# Designing a nanobody against a Curtobacterium acetyltransferase

A valine projecting from a helix marked the centre of this binding site, a hydrophobic patch bordered by aspartates and an arginine. The target was a GNAT acetyltransferase domain-containing protein from an unclassified Curtobacterium, and the binder was a nanobody.

Target sequence: MDLAEPTDRTLFVEFLTTNRFPFHVSASPTRGAIEKRIDDGAFASPEHAVFRVDVDGALTGIVVLDDLDDDAPMIDIRLAEPSRGNGIGTVLVGALADHVFAAFPDITRIEAQTRDDNVAMRKALARNSWVQEAHYRRTWPVDGGAPRDSVAYGILREDHLSGTTTPFLTDVPRRA

Starting nanobody: EVQLVESGGGLVQAGGSLRLSCVASGIDVALSLMAWYRQPPGNERDWVATILGRHTDYADSVKGRFTVSRDNAKNTLYLQMNSLEPEDTATYYCWDVSKKIWGQGTLVTVSS

Here is the predicted structure of the unmutated complex.
Amino acid sequence: MDLAEPTDRTLFVEFLTTNRFPFHVSASPTRGAIEKRIDDGAFASPEHAVFRVDVDGALTGIVVLDDLDDDAPMIDIRLAEPSRGNGIGTVLVGALADHVFAAFPDITRIEAQTRDDNVAMRKALARNSWVQEAHYRRTWPVDGGAPRDSVAYGILREDHLSGTTTPFLTDVPRRA
Amino acid sequence: EVQLVESGGGLVQAGGSLRLSCVASGIDVALSLMAWYRQPPGNERDWVATILGRHTDYADSVKGRFTVSRDNAKNTLYLQMNSLEPEDTATYYCWDVSKKIWGQGTLVTVSS
């Protein structure tokens, strides 16, 4: 998608305003808020990329990549409500990692963050061999409440390509 | 015209195995987002498995026992079902997610 193009901008805004995203900062974003984010450069190339996910010729989801000028971009996936709970998210995470690693040969890993209670996204990531790398306490803002926890997942290029999981140490073995 | 034709259902004892086939025409299975669903008697259809390219996902109740695959030369989607249990008794459907086309289904009965 190119959000400078009026047709793509309209599709992006309509998707975000006609669906509900209960684990995002704004579960039901307004048109004005989305358009302000677009105008503020939140999705601007070359640092960002926006992909549409089409199923049956209809826009079923949107993917945003952030920090493409970094060697560890962040991914945000949003699916239309009818496309949840049926494995589509899991296979899309896999296909997107294929695409990102092929399209950007210098990227060594991909990162995703989600609320700790977003079980569906956490399962989709884990089923694709992504590793939980962090749990951040009270870092996820929500409207009208205390901040929620977030969790960060990463996938390494070599693990994605080979289907392996490279572990990391979770404890400091001993202080010297 | 898109058509999906399931086959391979039948009666099998608990612990047994079956392989279901879904022969497609009018679509290319290799490029399609495909799924298996099942409908137990008197119940709604339940999701079983999804495949896109080399990527697959399974419902928790069948993970480790069922495997979805395809043969692109035959334009056919498969569901290998192992370690079958009586609760797996259902009519099994293949589903083209993008075209929203169901097959006619194939009945699997698992006896105790």

All structures and outcomes came from computation, and none was checked by experiment. Numbering was sequential along each chain, not by antibody convention. Substitutions were made in the nanobody, each trial building on the best design so far, called the template.

## Trial 1

L31->T/V97->T/S98->I altered CDR1 and CDR3. L31 had no steady contact, V97 lay against target I88, and S98 against target V55 and D56. This variant's predicted binding was stronger than the starting design's, and it became the template.

T31 grazed target V55 and D56, T97 kept I88, and I98 rested on V55, although binder D60 lost its salt bridge to target K123. Isoleucine plausibly suited the nonpolar valine, but its share of the gain was not isolated.

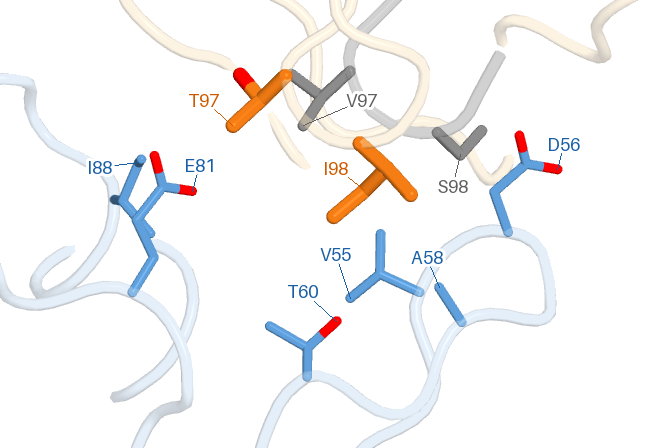
S98->I and V97->T near target V55, D56 and I88, with old side chains gray, new ones orange and target residues blue. The close-ups each come from a single predicted structure, whose polar contacts are dashed; the description keeps to bonds found in a majority of the models.

## Trial 2

In T31->K/Y58->K/K99->R, the old residues made only glancing contacts: T31 with target V55 and D56, Y58 with target R127, and K99 with target D56. The substitutions presumably made the binder superior to the template, and all were carried forward.

The new lysines remained peripheral, but R99 formed a salt bridge with target D56, a likely contributor. Binder Y37 also gained a hydrogen bond to target N86, and binder I98 reached target A58.

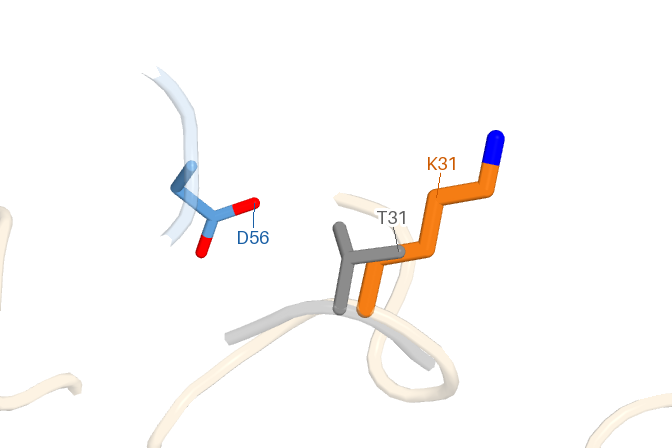
T31->K beside target D56.

## Trial 3

L33->T/L52->P/R99->H replaced the leucine on target I88, the leucine on target V55 and V91, and the arginine paired with target D56. Versus the template, the variant was predicted to bind far worse.

No reliable pose emerged. Reduced hydrophobic cover, a proline constraining CDR2 and the loss of a dependable positive charge were all possible causes.

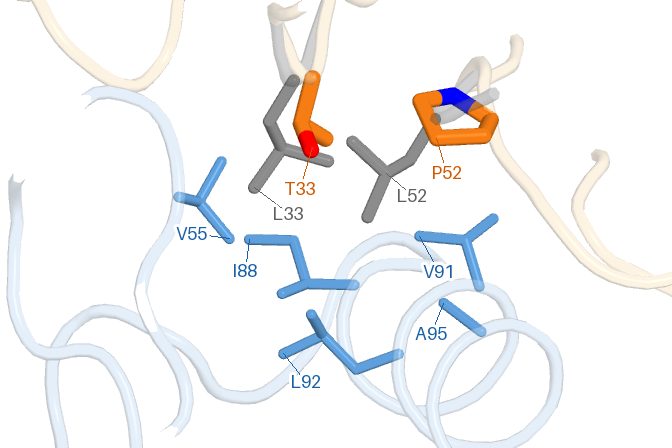
L33->T and L52->P overlaid on the template's pose, near target V55, I88 and V91.

## Trial 4

T50->R/R54->Y/H55->F reworked CDR2. T50 hydrogen-bonded to the target's N86 backbone, and R54 engaged target D98 and H160. H55 lay along target V91, G94 and A95, hydrogen-bonding to the helix backbone and D98. Upon substitution, the complex was expected to form far less readily.

The variant could not be placed with confidence. Phenylalanine lacked histidine's polar nitrogens, tyrosine lacked arginine's charge, and R50 may have been too large.

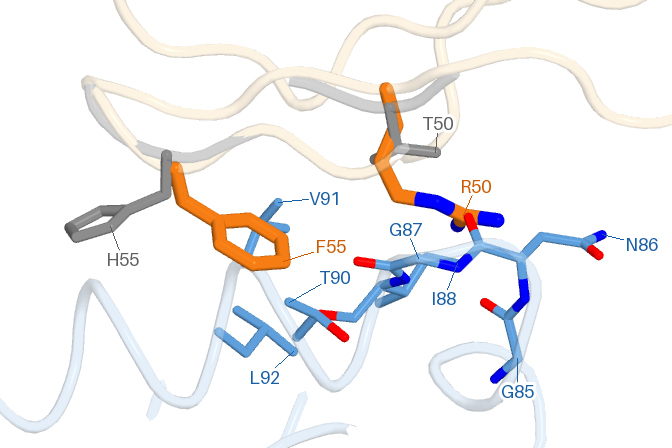
H55->F and T50->R overlaid on the template's pose, near target N86, G87 and V91.

## Trial 5

S32->F/L52->T/D57->Y replaced S32, hydrogen-bonded to target D56, and L52, resting on target V55 and V91. D57 lay against target G87, with a hydrogen bond to T90 and a salt bridge to R127. Modelled binding was much weaker than the template's.

With no dependable pose, the cause stayed uncertain, though small polar partners had given way to bulky rings.

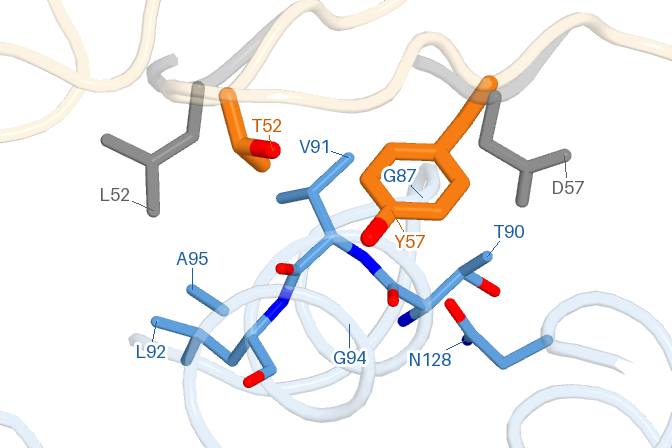
D57->Y and L52->T overlaid on the template's pose, near target G87, T90 and V91.

## Trial 6

D57->I/T97->I/I98->Y changed the partner of target T90 and R127, along with the CDR3 residues covering target I88, V55 and A58. These substitutions presumably left the binder far inferior to the template.

I57 added contact with target V91, I97 kept I88, and Y98 extended to target T60. The wider packing apparently could not repay the loss of D57's hydrogen bond and salt bridge.

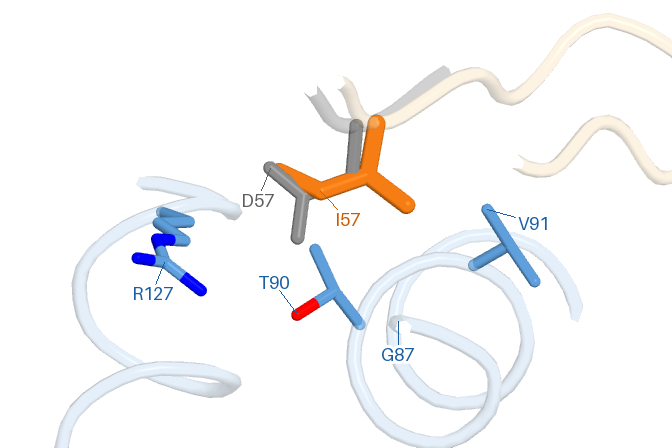
D57->I among target G87, T90, V91 and R127.

## Trial 7

S32->G/L52->W/D57->Q exchanged the residues touching target D56, target V55 and V91, and target T90 and R127, respectively. Against the template, the variant bound far worse in the prediction.

W52 spread onto target L92 and A95. However, G32 lost the hydrogen bond to D56, neutral Q57 lost both polar links, and binder Y37 released target N86. These losses may have masked any benefit from tryptophan.

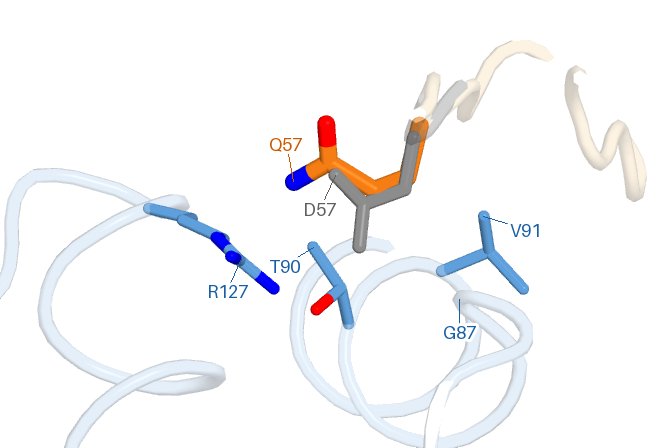
D57->Q among target G87, T90, V91 and R127.

## Trial 8

L52->G/T97->N/R99->T involved the side chains on target V55 and V91, on target I88, and on target D56. With these changes, the modelled complex formed much less readily.

G52 hardly reached V91, N97 only brushed its neighbours, and T99 had no steady partner. Stripping both hydrophobic cover and a salt bridge probably loosened the interface.

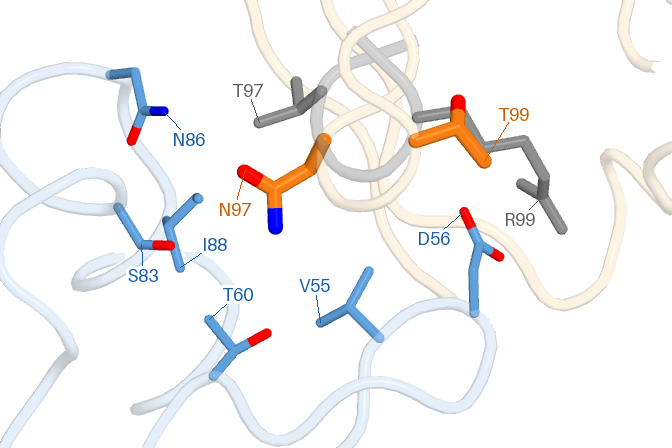
T97->N and R99->T near target D56, N86 and I88.

## Trial 9

T50->K/H55->Y/R99->Y replaced the residues bonded to the target's N86 backbone, its central helix and its D56, respectively. Computed binding fell far below the template's.

No convincing pose was found. As in trial 4, a long cation at binder position 50 and a larger ring at 55 may have crowded a close fit.

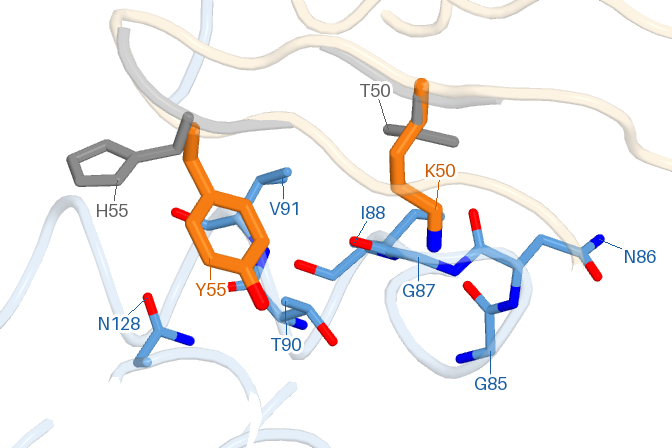
H55->Y and T50->K overlaid on the template's pose, near target N86, T90 and V91.

## Trial 10

H55->M/D57->Y/I98->M altered the CDR2 residues bonded to target D98, T90 and R127, plus the isoleucine on target V55 and A58. The resulting binder was presumably much poorer than the template.

Its placement was unresolved. Methionine could not reproduce histidine's hydrogen bonding, nor tyrosine aspartate's charge.

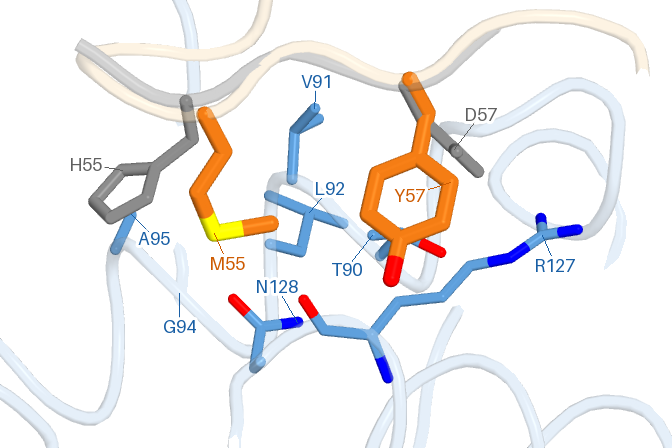
H55->M and D57->Y overlaid on the template's pose, near target T90, G94 and R127.

## Trial 11

In S32->A/L52->W/G53->L, S32 had hydrogen-bonded to target D56, L52 had covered target V55 and V91, and G53 had lacked a steady contact. Versus the template, this variant was predicted to bind better, and it became the new template.

W52 spanned target V55, V91, L92 and A95, while L53 grazed A95 and binder L33 gained target V55. A32 gave up the hydrogen bond, which was evidently dispensable here. Trial 7 had the same tryptophan but lacked D57, suggesting that broader packing helped when that polar anchor remained, although binder positions 32 and 53 also differed.

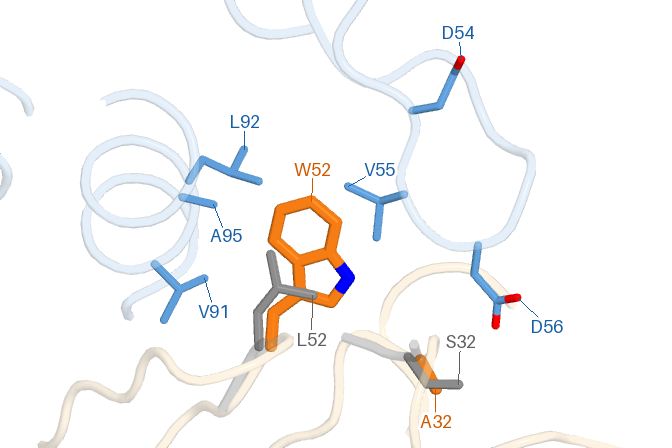
L52->W and S32->A near target V55, D56, V91, L92 and A95.

## Trial 12

L33->R/T50->D/R99->K replaced the leucine on target V55 and I88, the threonine at target N86 and G87, and the partner of target D56. Afterwards, the complex was expected to form far less readily.

No trustworthy pose resulted. Since earlier templates had tolerated K99, the likelier problem was charge introduced against largely nonpolar surface.

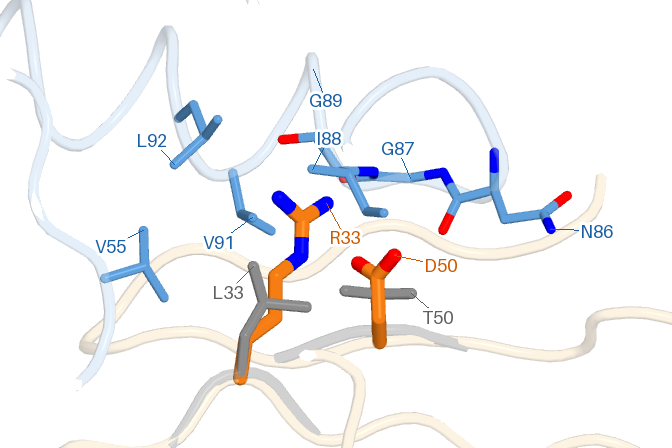
L33->R and T50->D overlaid on the template's pose, near target V55, N86 and I88.

## Trial 13

R54->S/D57->S/I98->L changed the residues salt-bridged to target D98 and R127, and the one on target V55 and A58. Predicted binding was weaker than the template's.

Neither serine preserved its salt bridge, and L98 kept only V55. The decline was milder than with other D57 replacements, perhaps because serine fitted without crowding.

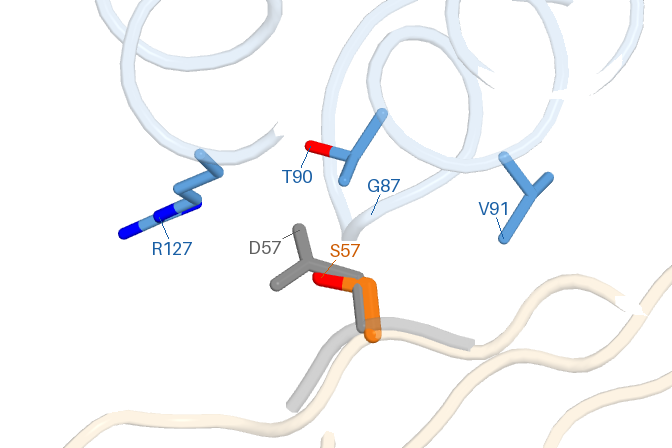
D57->S among target G87, T90, V91 and R127.

## Trial 14

K31->Q/L33->P/L53->R altered K31, which grazed target D56, L33, which covered target V55 and I88, and L53, which brushed target A95. The substitutions presumably made the binder markedly inferior to the template.

Q31 stayed peripheral, P33 retained both partners, and R53 found none. Binder Y37 and I98 lost target N86 and A58. These changes did not readily explain so large a decline, though proline may have strained CDR1.

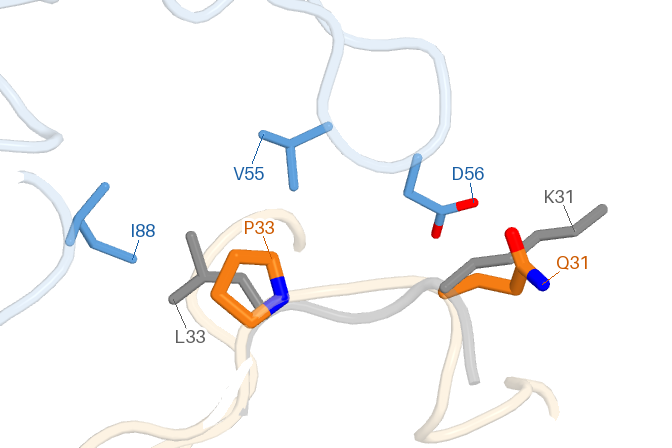
L33->P and K31->Q near target V55, D56 and I88.

## Trial 15

W52->F/R54->P/R99->M replaced the tryptophan on the target's hydrophobic patch and the arginines paired with target D98 and D56. Compared with the template, the variant was computed to bind far worse.

F52 kept the target helix but lost V55, and both salt bridges disappeared. The smaller ring and missing charges probably acted together.

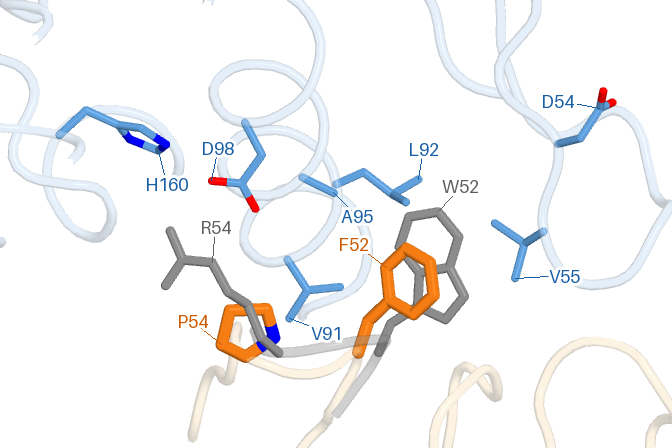
W52->F and R54->P near target V55, V91, A95 and D98.

## Trial 16

T56->R/D57->Y/I98->V changed binder T56, which skimmed target T90 and V91, D57, bonded to target T90 and R127, and I98, on target V55 and A58. Upon these substitutions, the modelled complex formed far less readily.

R56 only grazed V91, and V98 kept both partners. Y57 hydrogen-bonded to R127, but that arginine lost its salt bridges to binder positions 57 and 60. A neutral hydrogen bond seemed a poor replacement for charge pairing.

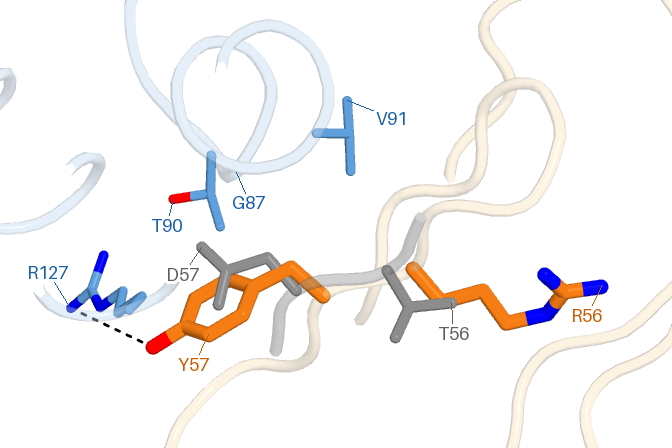
D57->Y and T56->R near target T90, V91 and R127.

## The resulting design

The best design was that of trial 11, which included the substitutions of trials 1 and 2. It had a confidently modelled interface and was predicted to bind far better than the starting nanobody.

Final sequence: EVQLVESGGGLVQAGGSLRLSCVASGIDVAKALMAWYRQPPGNERDWVATIWLRHTDKADSVKGRFTVSRDNAKNTLYLQMNSLEPEDTATYYCWDTIRKIWGQGTLVTVSS

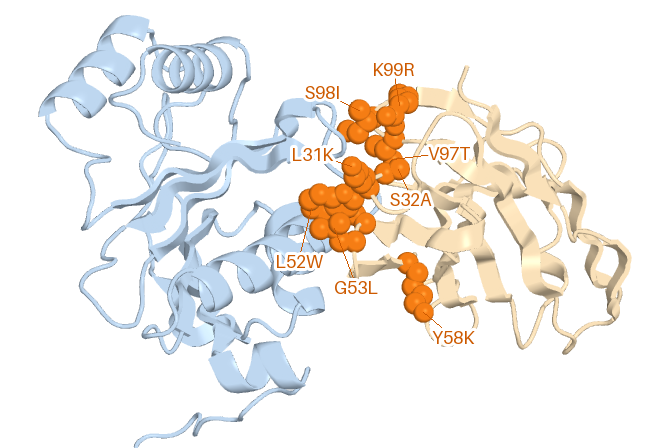
The whole final complex, with the target pale blue, the binder pale orange and side chains differing from the start as orange spheres.

## What the target wanted from a binder

The predictions favored a hydrophobic centre ringed by matched polar groups, although grouped substitutions left individual contributions uncertain. A broad aromatic at binder position 52 covered target V55, V91, L92 and A95. Binder L33, T97 and I98 extended this cover over target I88 and A58.

Around it, the favored binder had aspartate at 57 for target T90 and R127, supported by binder D60, and arginines at 54 and 99 for target D98 and D56. Binder H55 hydrogen-bonded to the target helix, while compact T50 joined framework Y37 and W47 in holding target N86.

The predictions disfavored combinations that replaced D57 or H55, put charge at binder positions 33 or 50, shrank position 52, removed the bridging arginines, or introduced proline into CDR1 or CDR2. Extra packing was favored only where the salt bridges survived.